Point mutations in a minibinder against a DUF2147 protein

The target was a DUF2147 domain-containing protein from Pseudomonadota.

Target sequence: MGFIATGLGAQVARAETIHGTWENPTGDVRVVTQPCGENLCGKVSWASDLAKKDAAAGGTPNLVGTSLLRDYRLTKPGHWKGNVFVPDLGGTYYSTIKQLDAGRIKISGCILGGLLCKSQIWKKV

Starting binder: QNYNSEEAGVALISERYIYKPEIERNEVELLFEFKDGKRLLITVIKDRDGNYVFKAEGKVNPKDISDDAKPLIRAVADRAVAELEQ

A model of the two together, with the target as the first chain:
């Protein structure tokens, strides 16, 4: 009889592991996550010169300190729903966060009420 | 894929590929028109890092998009993503 590996420790996202500094896949941007009331928020703590150039072209001249992850509510263990600001596009989009493990989160941006979504895996630094 | 469907109540009326060399960004603009004449522009964006983002513009309320239209819109967007992967 085959059993699915349960990996229960890897499935449980603890509150302390969601708070910290997260880096996007290319290493261009770092975001610090922290509580905002009862929600989860994230601000840019560091960005490369290239990321700053792209953000400025999209209408965000002061990328460091910018609120990227906005008012995410916990919907179940390891899952959040909120909004992400995308500086390169100058827009805010419906978003979800899924914590995959202590060092990885999946951030998804969506349009049309969730009809079309794309995601990135960010790593804790 | 058939982008003009009476069952869906929406048709793809324009598909335009754009490359923005200064920021190394590839975009596909997908212009949809509903039977009531309203238009929805969906832009599929592949940035210089290979990440995809969707952008929607138009006077169409997302809550008013019929269940019949959604599969066509998703299929067209998925095909645009596949084209950008080449």
């Amino acid at each position: 009889m085959g059993f699915i590996a349960t990996g229960l420790g890897a499935q449980v996202a603890r509150a302390e592991t969601i708070h910290g500094t997260w880096e996007n896949p290319t290493g261009d941007v770092r975001v610090v996550t922290q509580p905002c009331g009862e929600n989860l928020c994230g601000k840019v703590s560091w960005a490369s010169d290239l990321a700053k150039k792209d953000a400025a072209a999209g209408g965000t001249p002061n990328l460091v300190g910018t609120s990227l992850l906005r008012d995410y509510r916990l919907t179940k263990p390891g899952h959040w729903k909120g909004n992400v600001f995308v500086p390169d596009l100058g827009g805010t989009y419906y978003s979800t966060i899924k914590q995959l493990d202590a060092g990885r989160i999946k951030i998804s941006g969506c349009i049309l009420g969730g009809l079309l979504c794309k995601s990135q895996i960010w790593k804790k630094v | 894929q058939n982008y003009n469907s009476e069952e869906a109540g929406v048709a793809l009326i324009s598909e335009r590929y754009i490359y923005k060399p200064e920021i190394e960004r590839n975009e596909v603009e997908l212009l949809f028109e509903f039977k009531d004449g309203k238009r929805l522009l969906i832009t599929v964006i592949k940035d210089r890092d290979g990440n995809y983002v969707f952008k929607a513009e138009g006077k169409v309320n997302p809550k008013d998009i019929s269940d019949d239209a959604k599969p066509l819109i998703r299929a067209v967007a998925d095909r645009a993503v596949a084209e950008l992967e080449q």

All structures and binding outcomes here were predicted by computation rather than measured.

The first mutant was K70V, at a lysine in the binder's helix that lay against target L115. Predicted affinity showed a steep decline from the parent, meaning the best design so far. The mutant could not be placed reliably on the target, so its contacts offered no explanation.

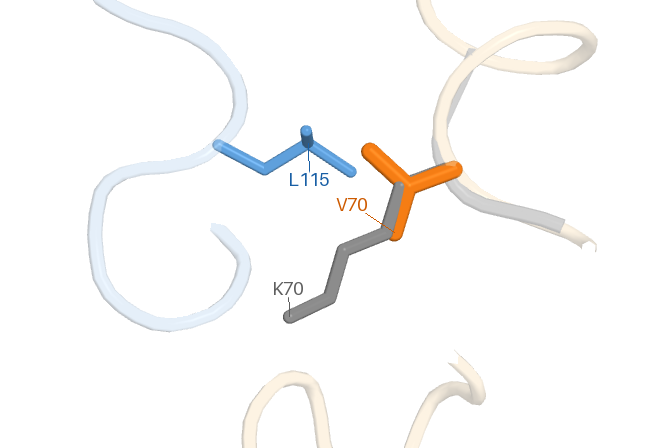
K70V overlaid on the parent's pose near target L115, with the old side chain gray, the new one orange and target residues blue. The close-ups each come from a single predicted structure, whose polar contacts are dashed; the text follows the consensus of the predictions, so the two can differ.

K55Y changed a lysine on the binder's fourth strand that only grazed target Y93 and I111. Modelled affinity turned out lower. This complex was also too uncertain to reveal a cause.

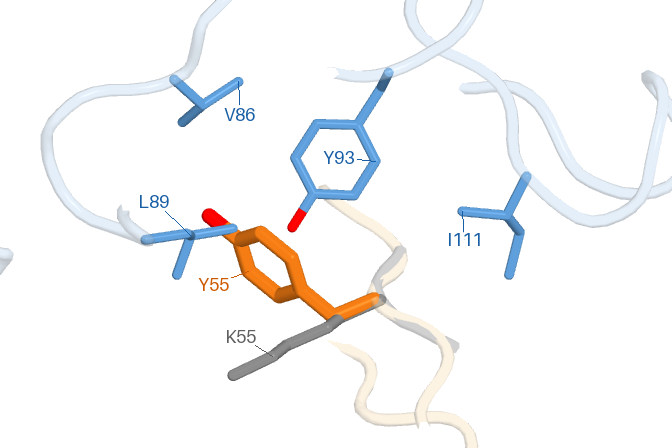
K55Y overlaid on the parent's pose, with target V86, L89, Y93 and I111.

On the same strand, V53Y replaced a valine that touched target L89. The predicted verdict was an improvement, and this mutant became the parent. The tyrosine kept L89 and added target V86, so its larger ring probably covered more of that hydrophobic patch.

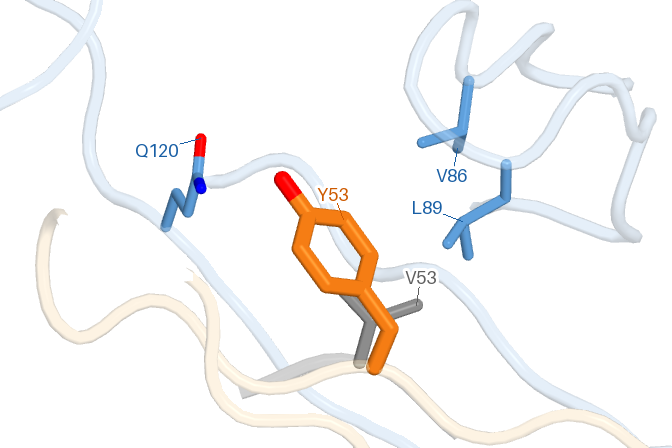
V53Y with target V86, L89 and Q120.

R74Y swapped out a helix arginine that rested on target L116. Putting it into the parent greatly loosened the predicted grip. No dependable binding geometry emerged, leaving the reason open.

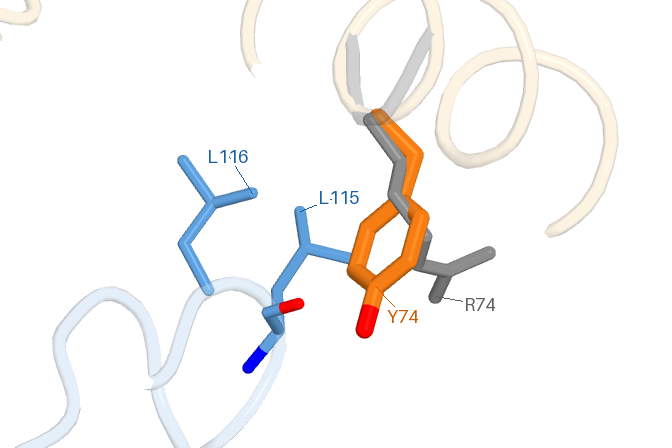
R74Y overlaid on the parent's pose, with target L115 and L116.

K55W returned to the binder's lysine 55, now at the fringe of target L89, Y93 and I111. The prediction was a probable impairment. Tryptophan met target G91 and Y93, but binder Y52 lost its contact with target K118. Since tyrosine had also fared worse, a bulky ring here may have disturbed how the strand sat.

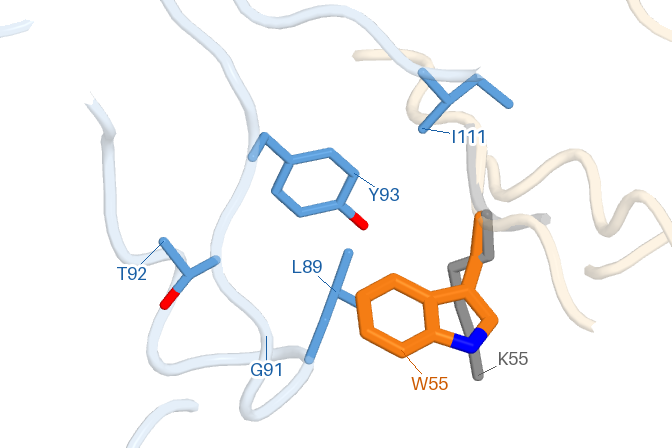
K55W with target L89, G91, T92, Y93 and I111.

K70V was then tried in the parent carrying V53Y, where the lysine still lay against target L115. It rendered the binder less potent in the prediction. Valine kept that contact, while binder I73 lost L115, binder I65 gained it and binder R74 formed a hydrogen bond to its backbone. A short, branched residue generally suits a helix less well than lysine, which might account for both K70V results.

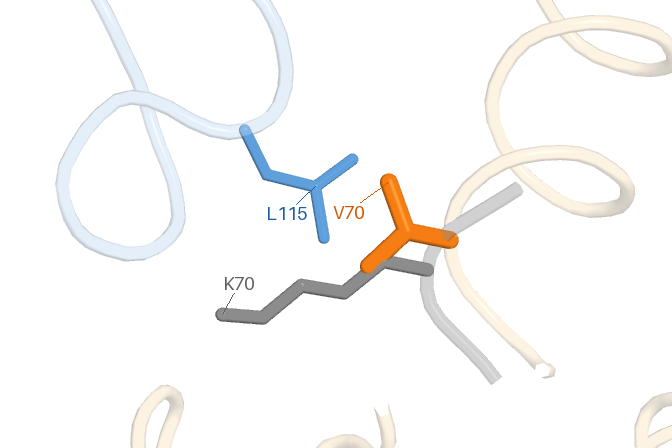
K70V beside target L115.

Y52I replaced a fourth-strand tyrosine that leaned on target K118. Computed affinity improved over the parent, and the mutation was carried forward with V53Y. Isoleucine touched the same residue, so the contacts alone did not explain the gain. It may have suited the strand better, or fitted the hydrocarbon part of the lysine more closely.

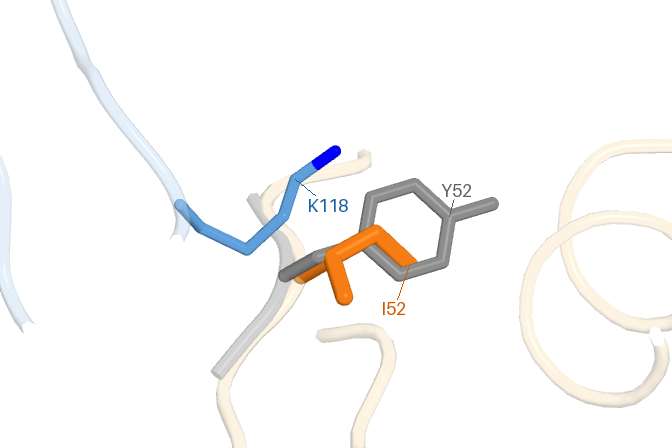
Y52I beside target K118.

I23G removed a binder loop side chain that just brushed target D54 and A57. Predicted affinity came out far lower. Glycine made no consistent contact, and binder R25 lost its hydrogen bond to the backbone of target D88. Added flexibility plausibly unsettled this stretch, which would explain why such a peripheral residue mattered.

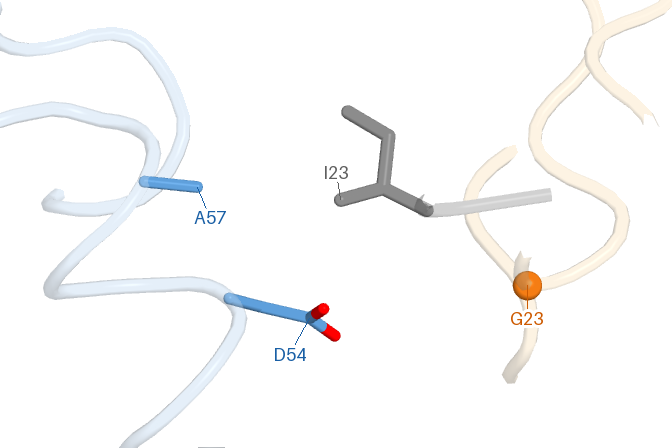
I23G with target D54 and A57.

F54V shrank a fourth-strand phenylalanine nestled among target I111, L116, C117 and K118. The computed verdict was a severe impairment. Valine retained I111 and K118 but no longer reached L116 or C117, probably leaving a largely hydrophobic site underfilled.

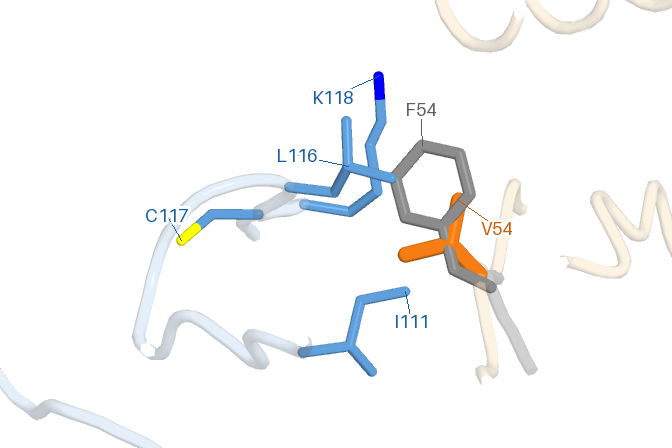
F54V with target I111, L116, C117 and K118.

R48H altered a binder loop arginine that lay along target L50 and formed a salt bridge with target D54, close to the target's positively charged K53. The swap loosened the modelled hold on the target. Histidine kept L50 but offered D54 a hydrogen bond in place of the salt bridge. A shorter, mostly neutral side chain was likely a poorer partner for the carboxylate.

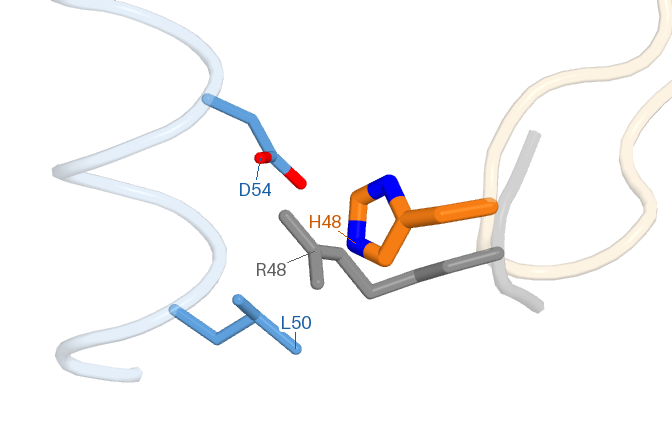
R48H with target L50 and D54.

P62T changed a loop proline in contact with target L112. The prediction was a probable wash, and the parent stayed. Threonine also touched L112, suggesting that this contact did not require the proline ring.

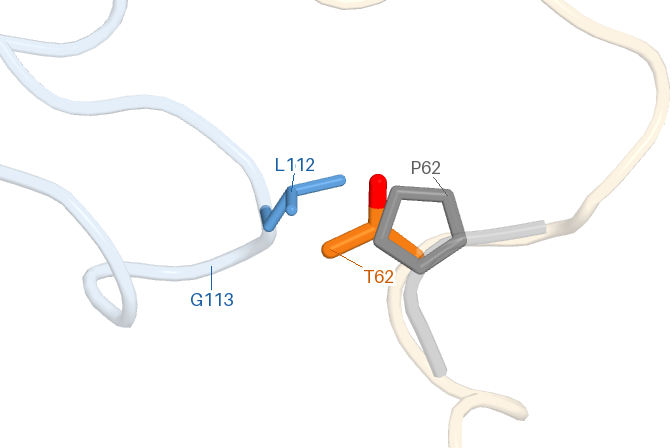
P62T with target L112 and G113.

D49F replaced a loop aspartate that touched target T26 and sat near another negative charge, target D28. It made the binder much more potent in the prediction and joined V53Y and Y52I in the parent. Phenylalanine spread across target T26, D28, L50 and A51. Relief of charge repulsion and extra packing probably both helped, though this mutant could not separate them.

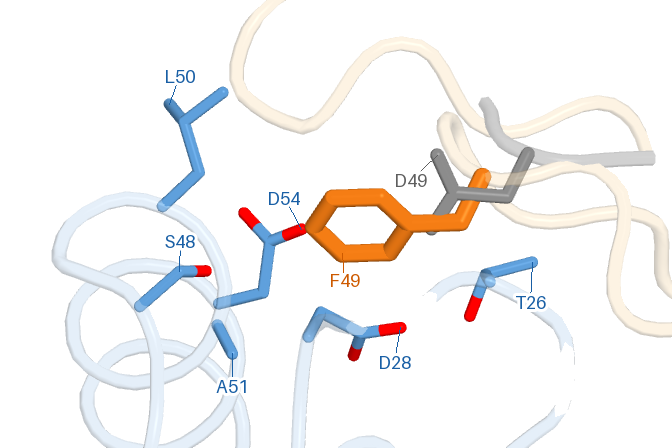
D49F with target T26, D28, S48, L50, A51 and D54.

Y53F took the hydroxyl off the binder tyrosine covering target V86 and L89. Predicted affinity showed no real departure from the parent, so tyrosine stayed. Phenylalanine held both contacts, which pointed to the ring as the source of the earlier gain over valine.

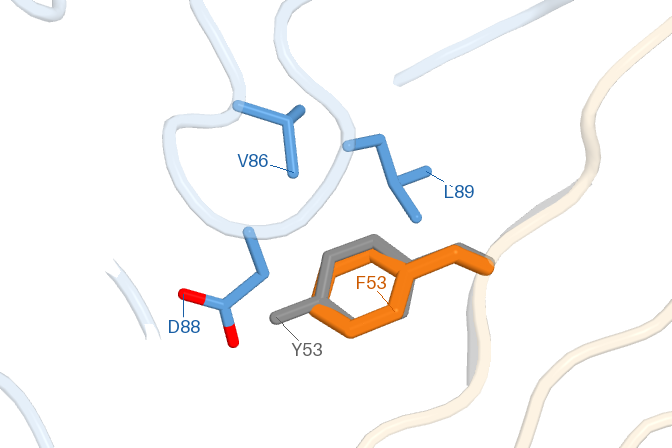
Y53F with target V86, D88 and L89.

R48K put lysine in place of the arginine that engaged target L50 and D54 near target K53. Computed affinity turned out much lower. Lysine preserved both the L50 contact and the salt bridge, so the contacts did not account for the drop. Arginine's reach and broad, flat guanidinium group may have mattered beyond its charge.

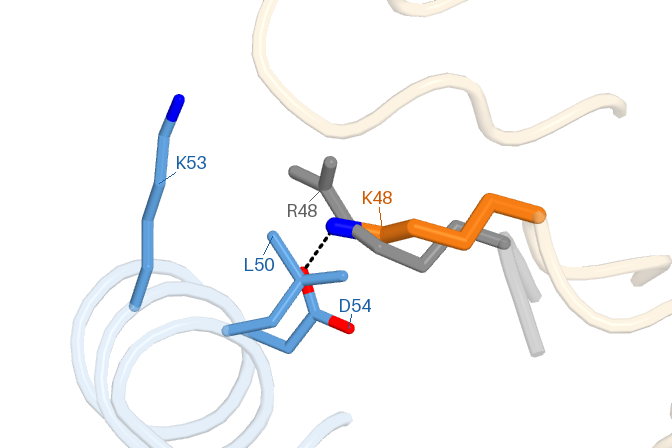
R48K with target L50, K53 and D54.

I45Y enlarged a third-strand isoleucine that sat against target L89. The predicted verdict was essentially no change, and isoleucine was retained. Tyrosine touched only L89 as well, so the added bulk apparently found nothing more to cover.

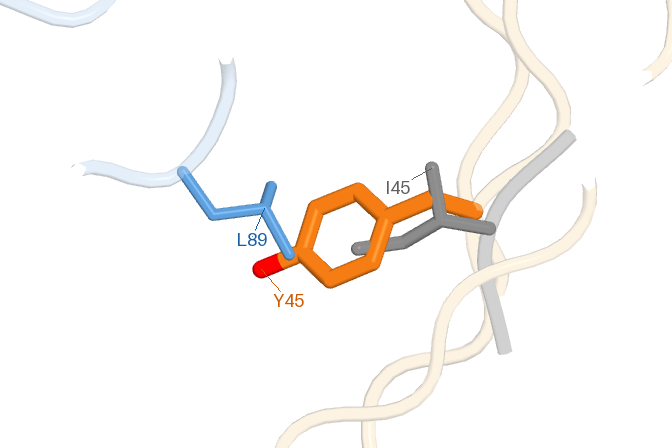
I45Y beside target L89.

R48I placed a branched hydrophobic residue where the binder's arginine met target L50 and D54. Introducing it sharply weakened the expected grip. Isoleucine had no lasting target contact. Elsewhere, binder I23 gained target A57, but binder A56 lost target I111 and binder D47 came near the like charge of target D54. Together with the histidine and lysine results, this suggested that arginine specifically anchored the loop.

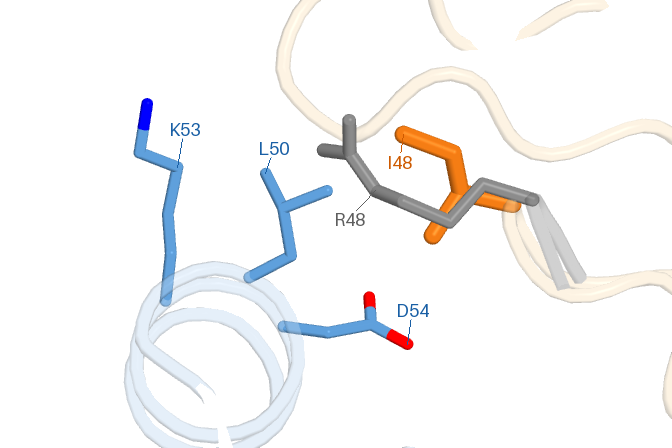
R48I with target L50, K53 and D54.

L40Y changed a third-strand leucine that pressed against target L112. The prediction was a likely impairment, and leucine stayed. Tyrosine still reached L112, but binder I42 and A56 both lost it, as though the larger ring had crowded a shared pocket.

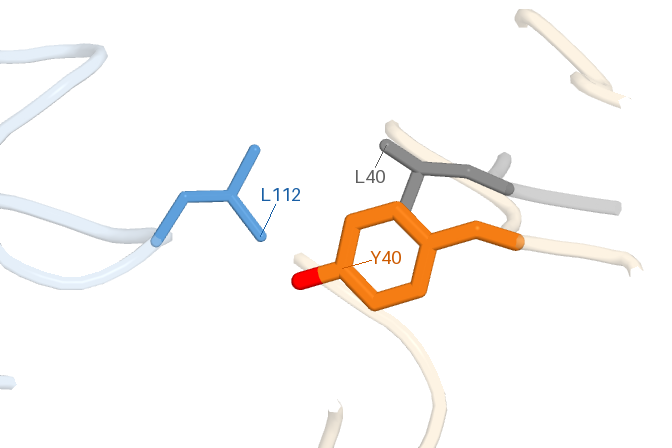
L40Y beside target L112.

The best design overall carried D49F, Y52I and V53Y. It was predicted to bind far better than the start, with a confidently modelled interface.

Final binder: QNYNSEEAGVALISERYIYKPEIERNEVELLFEFKDGKRLLITVIKDRFGNIYFKAEGKVNPKDISDDAKPLIRAVADRAVAELEQ

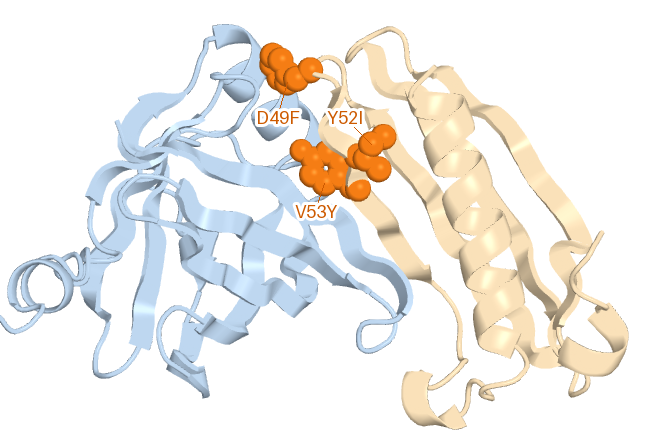
The final complex, with the target pale blue, the binder pale orange and the side chains of D49F, Y52I and V53Y as orange spheres.

For this target, the predictions favored close hydrophobic packing around its I111, L112, L115 and L116. Binder F54 needed its large ring, while binder L40, I42, A56, P62 and I65 gathered around target L112, with leucine preferred to tyrosine at 40. The binder's helix covered target L115 and L116 through K70, I73, R74 and A77, and R74 also hydrogen bonded to the L115 backbone in the final model.

Beyond that core, the predictions favored an aromatic ring at binder position 53 over target V86 and L89, isoleucine at 52 against target K118, phenylalanine at 49 beside target D28, and arginine at 48 paired with target D54. The binder tolerated tyrosine at 45 and threonine at 62 without benefit. The binder changes to avoid were aspartate at 49, glycine at 23, valine at 54 or 70, bulky aromatics at 55, tyrosine at 74, and any of the replacements tried for R48, even lysine.